Nanobody design against an ArsR family regulator

The surface covered by the binder was a small patch on an ArsR family transcriptional regulator from the Terrabacteria group. It comprised a helix bearing a tryptophan and a glutamate, the end of a second helix, and the proline-rich loop that followed.

Target sequence: MVEDQVLDRAYAALADPTRRWVLETLRGGDARITDLAAPLPMTFAGVSRHVGVLESAGLVRREVRGREHWLSLQPDGLAMAQRWIDEQTDFWSTRADALEARLRRTGRGERSDGKSARGRTP

Starting nanobody: AVQLQASGGGFVQPGGSLRLSCAASGFTIRLYAIGWFRQAPGKEREFVSAIFVVPDTAYYADSVKGRFTISRDNSKNTVYLQMNSLRAEDTATYYCARLTQIIPDGSGWEVRADVWGQGTQVTVSS

Predicted structure:
């Protein structure tokens, strides 16, 4: 129940290009909310609303420094969402591998290019 | 070094087409709005088109709307301006620029830029 609410807020927060842009921009360092808003073709109130959604989802944190509001990434904010995706991706890859092995047995496996040197670099 | 390089200008007959390119280096276009501007001899530089990051939306001056299309290719770090149905009044030096501020101005936009590319000449003549 609590995990479901955390997942819902995280994915809902990420399902918006403006909010993804904010998160990516903050990778370059903490920023004042007014500086984040300056290059966007929307009102400050609109940007503040997006920041509120990110903050509520635990993806950013706000710090008041004098009259300025500074925003930074929350370091572990994506952990639960990442874990859920990893679990799904592992399952999908296992099913895909099993299907591929079956197809090779039925007719495609006789010419598997023997120069498969791609194993360890990435 | 943050740089923009505009290219693709040339001579074309009325009704023809050209595609301008604006290649960025030293920064990623994924996070910045890029604009195209033009300046004819003896005239003020004027806004032509911009492509914003968020929303991922294009804007056009009235004089070019429907004829010009701006686009971006993040994998090549390049913005394009496809210019169709060219007219003599499109003759100008075209510049691209990285936009840093977008200020609503009544029903329009005022923009600020911090990095300008070298211009590329477009000449539309019979």

All structures were predicted, and effects on binding were judged from computed assessments of their interfaces, not from experiments. Residues were numbered sequentially along each chain, not by an antibody scheme. Each trial edited the incumbent, the best nanobody so far.

Trial 1. The edits were Arg30 to Pro and Leu31 to Phe in CDR1, and Phe52 to Leu in CDR2. The starting design could not be placed reliably on the target, so none of its residues had assignable contacts. The variant ranked lower. Its pose was also uncertain, leaving no structural explanation.

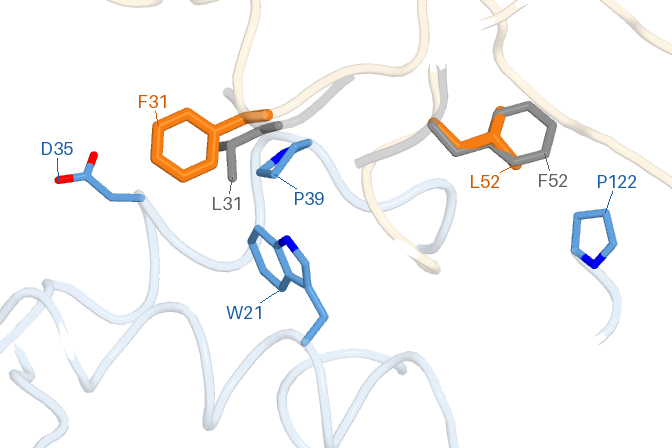
Leu31 to Phe and Phe52 to Leu are superposed, with old side chains gray, new ones orange, and target Trp21, Asp35, Pro39 and Pro122 blue. Dashes in these pictures mark polar contacts in a single prediction; the discussion ignores those that don't recur across predictions.

Trial 2. Leu31 to Tyr put an aromatic ring and a hydroxyl into CDR1. It underperformed the starting design in silico, and no dependable binding mode emerged.

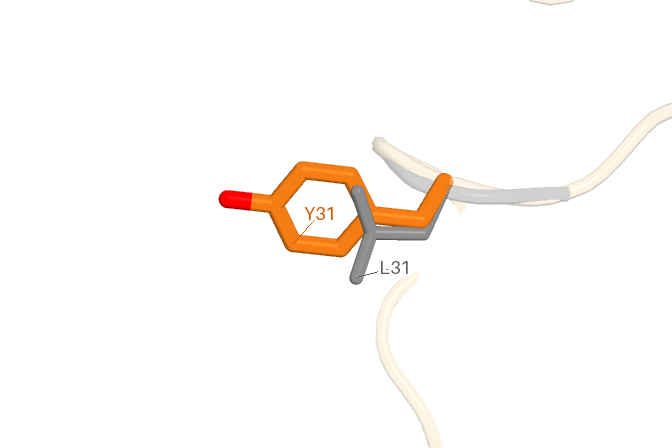
Leu31 to Tyr is shown in overlay, with no target residue near enough to draw.

Trial 3. Leu31 to Val, Phe52 to Glu and Thr100 to Arg altered all three CDRs and added two charged side chains. This design ranked below the incumbent, with a placement too doubtful to interpret.

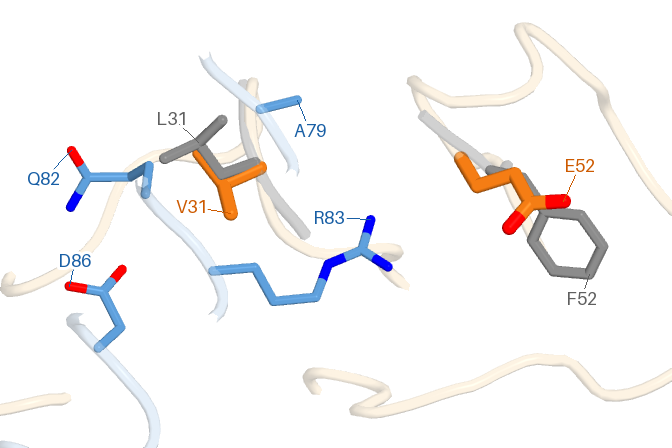
Leu31 to Val and Phe52 to Glu are overlaid near target Ala79, Gln82, Arg83 and Asp86.

Trial 4. Ile102 to Phe exchanged a branched CDR3 side chain for an aromatic one. The ranking fell, and the complex remained poorly defined.

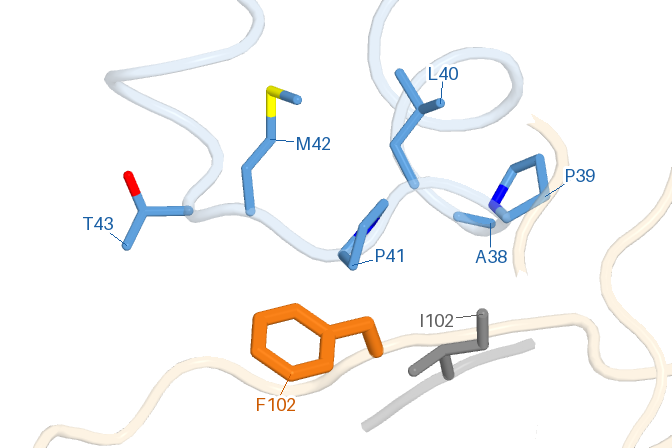
Ile102 to Phe is shown beside target residues Ala38 through Thr43.

Trial 5. Phe52 to Ser replaced a bulky CDR2 residue with a small polar one. It ranked lower, again without trustworthy contacts to explain why.

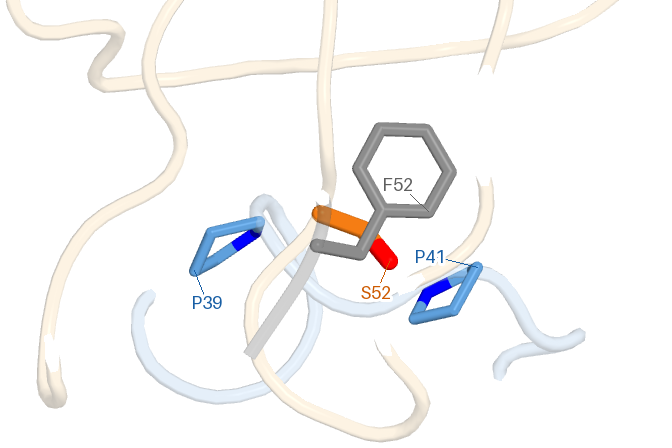
Phe52 to Ser appears with target Pro39 and Pro41.

Trial 6. Gln101 to Met made a CDR3 side chain less polar at similar length. The variant underperformed in silico and found no settled pose, so the starting design stayed the incumbent.

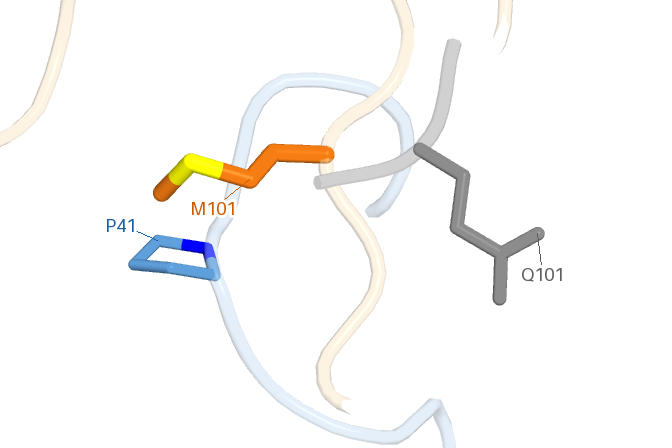
Gln101 to Met is overlaid near target Pro41.

Trial 7. Arg30 to His and Leu31 to Tyr in CDR1 were combined with Phe52 to Ser and Val54 to Pro in CDR2. The design ranked higher and became the incumbent, now with a defined pose. Binder His30 lay against target Trp21, made a backbone hydrogen bond with it, and hydrogen-bonded to target Glu24. Binder Tyr31 met target Glu24 and Thr25, and binder Ser52 touched target Pro41. Binder Pro54 nestled against target Pro17 and Trp21, with a backbone hydrogen bond to target Thr18. The tyrosine and serine had each ranked lower alone, so the gain presumably needed one or both of the other edits, or the combination.

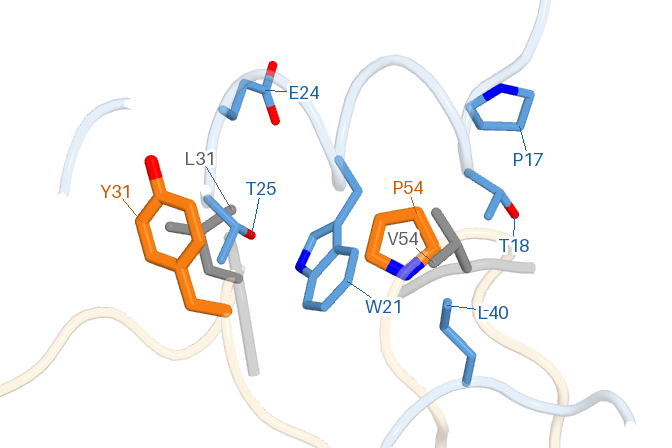
Val54 to Pro and Leu31 to Tyr are shown with target Pro17, Thr18, Trp21, Glu24, Thr25 and Leu40.

Trial 8. The edits were His30 to Val, Tyr31 to Phe, Thr100 to Val and Ile102 to Leu. The CDR1 pair had engaged target Trp21, Glu24 and Thr25, and binder Thr100 had grazed target Ala38 and Pro39. Binder Ile102 had rested on target Pro39 and shared a main-chain hydrogen bond with target Ala38. The variant ranked far lower, and its pose became uncertain. Removing polar groups near target Glu24 may have contributed, but no edit was isolated.

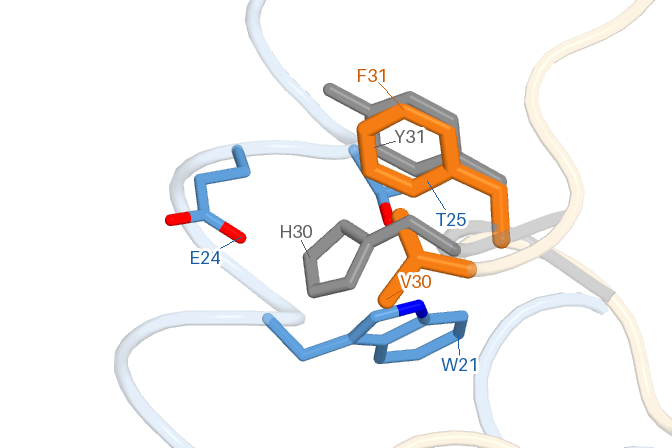
Tyr31 to Phe and His30 to Val are overlaid beside target Trp21, Glu24 and Thr25.

Trial 9. Pro54 to Ala changed the CDR2 residue that had met target Pro17, Thr18 and Trp21. It underperformed heavily in silico, and no reliable placement remained. Alanine could still offer a backbone hydrogen bond, so the loss probably reflected the proline ring's fit or its restraint of the loop.

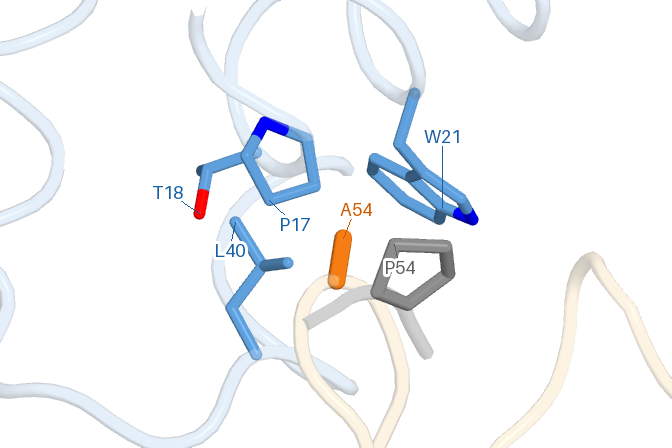
Pro54 to Ala appears with target Pro17, Thr18, Trp21 and Leu40.

Trial 10. Tyr31 to Val, Val53 to Met and Thr100 to Asp came together. The tyrosine had contacted target Glu24 and Thr25, the CDR2 valine had sat among target Trp21, Pro39 and Leu40, and the threonine had been peripheral. The design fell far below the incumbent and could not be placed with confidence. Crowding at the valine's site and loss of the aromatic ring were both plausible causes.

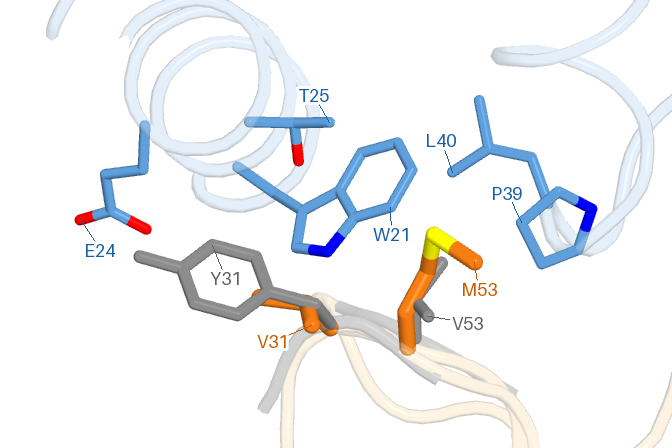
Val53 to Met and Tyr31 to Val are overlaid with target Trp21, Glu24, Thr25, Pro39 and Leu40.

Trial 11. Pro55 to Phe enlarged a CDR2 residue that had leaned on target Pro41. The ranking dropped steeply, and the pose lost definition. The larger ring may not have fitted, or the loop may have needed consecutive prolines to hold its shape.

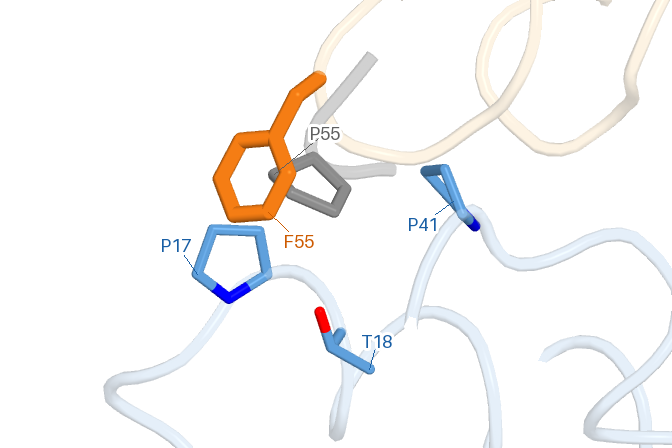
Pro55 to Phe is shown with target Pro17, Thr18 and Pro41.

Trial 12. This trial combined Tyr31 to Phe, Val53 to Glu, Tyr59 to Phe and Ile102 to Val. Binder Tyr59, in CDR2, had touched target Pro41, while the others had spanned the target's helix and loop as described above. The variant ranked far lower, with no credible pose. A carboxylate among nonpolar target Trp21, Pro39 and Leu40 was a likely liability, though it was not tested alone.

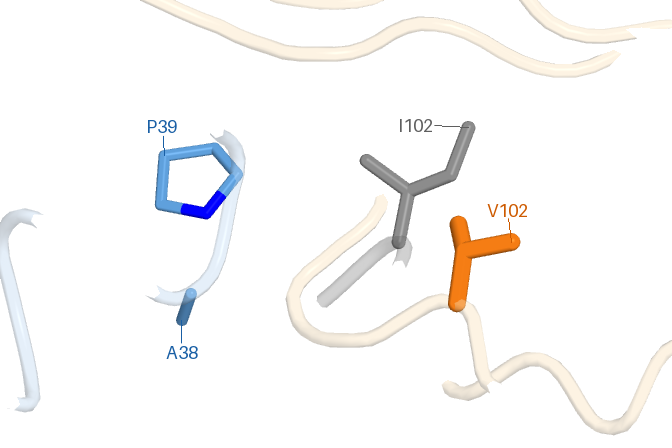
Ile102 to Val is overlaid beside target Ala38 and Pro39.

Trial 13. Tyr59 to Thr shortened the side chain that had reached target Pro41. It outperformed the incumbent in silico and was carried forward. The threonine made no consistent target contact, but binder Tyr31 gained packing against target Trp21, as did binder Trp109 against target Pro41. Removing bulk may have let neighbouring loops settle better.

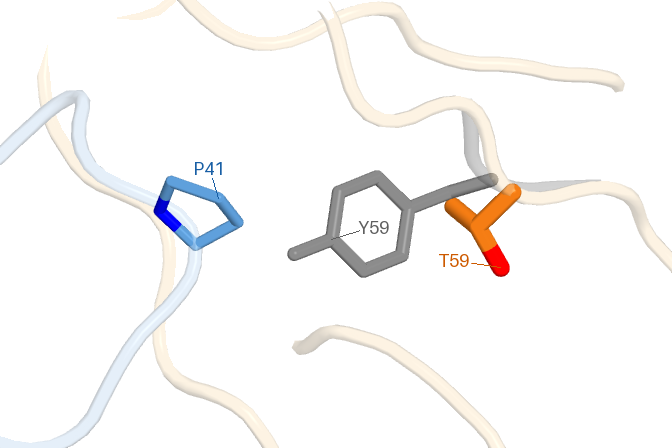
Tyr59 to Thr appears with target Pro41.

Trial 14. The edits were Tyr31 to Phe, Ala33 to Phe, Pro54 to Phe and Thr100 to Tyr. The old tyrosine and proline had both contacted target Trp21 and its helix. Binder Ala33, in CDR1, had only brushed target Pro39, and binder Thr100 target Ala38. This design ranked far lower and lacked a dependable pose. The added rings may have crowded the interface, although losing this proline had already been costly alone.

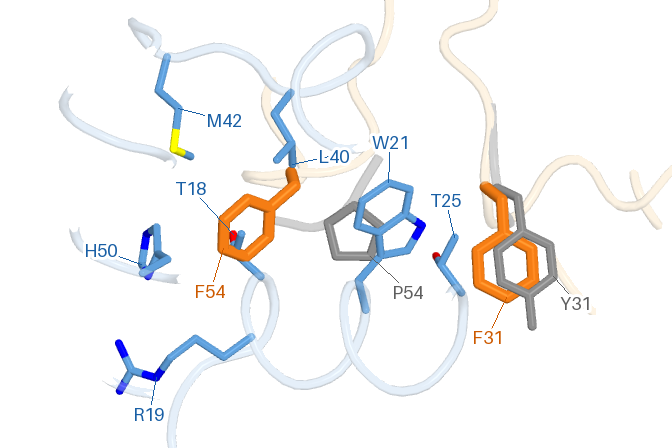
Pro54 to Phe and Tyr31 to Phe are overlaid near target residues including Thr18, Trp21, Thr25 and Leu40.

Trial 15. His30 to Arg was combined with Ile102 to Phe and Val111 to Thr. The histidine had engaged target Trp21 and Glu24, the isoleucine target Ala38 and Pro39, and the CDR3 valine nothing consistently. The variant ranked higher and became the incumbent. Binder Arg30 kept the backbone bond to target Trp21 and formed a salt bridge with target Glu24. Binder Phe102 kept the main-chain bond to target Ala38 and spread across target Pro39, Leu40 and Pro41. Binder Val53 gained a main-chain hydrogen bond with target Pro39, while binder Pro104 and Trp109 lost contact with target Met42 and Pro41, respectively. Charge pairing and broader packing could both have helped, but their effects were not separable. The same phenylalanine had ranked lower in trial 4, perhaps because no established pose then positioned it.

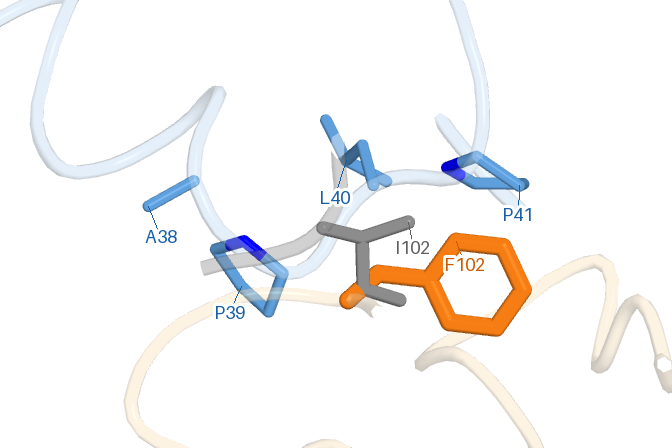
Ile102 to Phe is shown with target Ala38, Pro39, Leu40 and Pro41.

Trial 16. Phe102 to Pro altered the residue that had covered the target's loop and bonded to target Ala38. It underperformed by a wide margin in silico. The proline still touched target Pro39 and Pro41, but the bond to target Ala38 vanished, as did that between binder Val53 and target Pro39. Proline has no amide hydrogen to donate, which probably disrupted this backbone pairing.

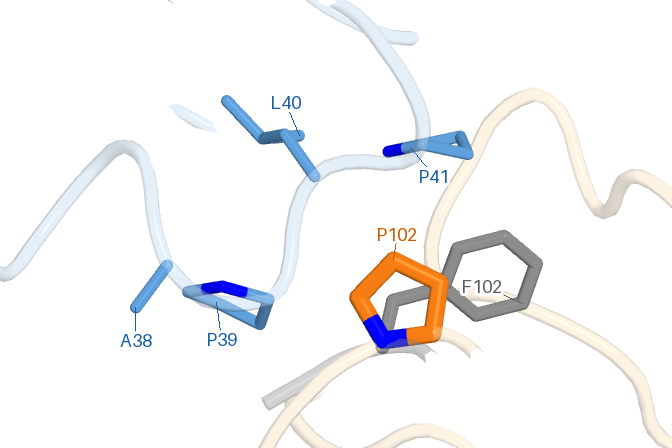
Phe102 to Pro appears with target Ala38, Pro39, Leu40 and Pro41.

Trial 17. Ile103 to Thr changed a CDR3 residue that had no persistent contact with the target. The design outperformed the incumbent in silico and replaced it. The threonine made no lasting contact either, so the contacts did not explain the gain.

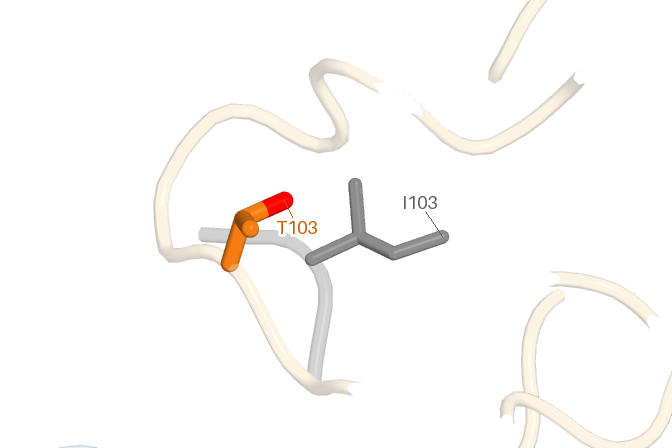
Ile103 to Thr is shown, with no target residue close enough to draw.

Trial 18. Pro54 to Leu put a larger, more flexible side chain where the proline had met target Pro17, Thr18 and Trp21. It ranked far lower, and the pose became unreliable. Together with the alanine result, this suggested that proline's shape and rigidity mattered more than hydrophobicity alone.

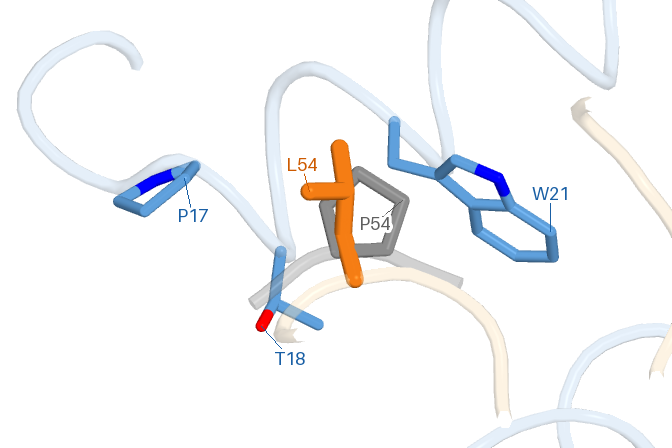
Pro54 to Leu appears with target Pro17, Thr18 and Trp21.

The best design was that of trial 17, which ranked far above the start and had a confidently predicted interface. It carried Leu31 to Tyr, Phe52 to Ser, Val54 to Pro, Tyr59 to Thr, Ile102 to Phe, Ile103 to Thr and Val111 to Thr, with position 30 back at arginine.

Final nanobody: AVQLQASGGGFVQPGGSLRLSCAASGFTIRYYAIGWFRQAPGKEREFVSAISVPPDTATYADSVKGRFTISRDNSKNTVYLQMNSLRAEDTATYYCARLTQFTPDGSGWETRADVWGQGTQVTVSS

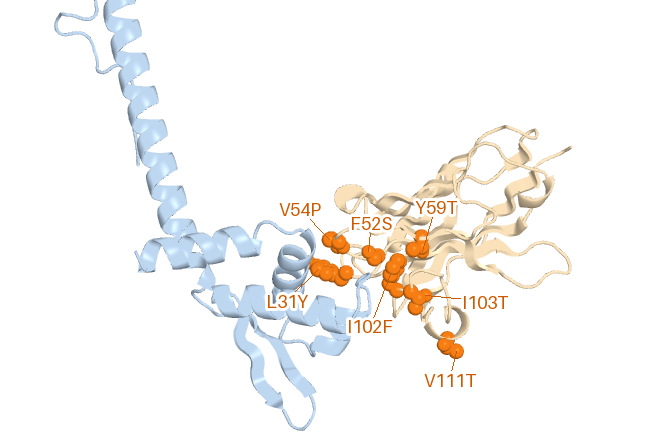
The final complex is shown with the target pale blue, the binder pale orange, and side chains that differ from the start as orange spheres.

The predictions favored a binder that bridged the target's Trp21 helix and its loop from Pro39 to Pro41. On the helix, the clearest preference was for proline at binder position 54. Arginine at binder position 30 paired with target Glu24, and tyrosine at 31 covered target Trp21, Glu24 and Thr25, although support for both came from combined edits. On the loop, the favored binder had a small serine at 52, a compact nonpolar valine at 53, proline at 55, and an aromatic residue at 102 with its backbone free to bond to target Ala38. Threonine was preferred to the bulkier originals at binder positions 59 and 103. The predictions argued against replacing either CDR2 proline or putting proline at 102 and, less certainly, against charge or extra bulk at binder position 53.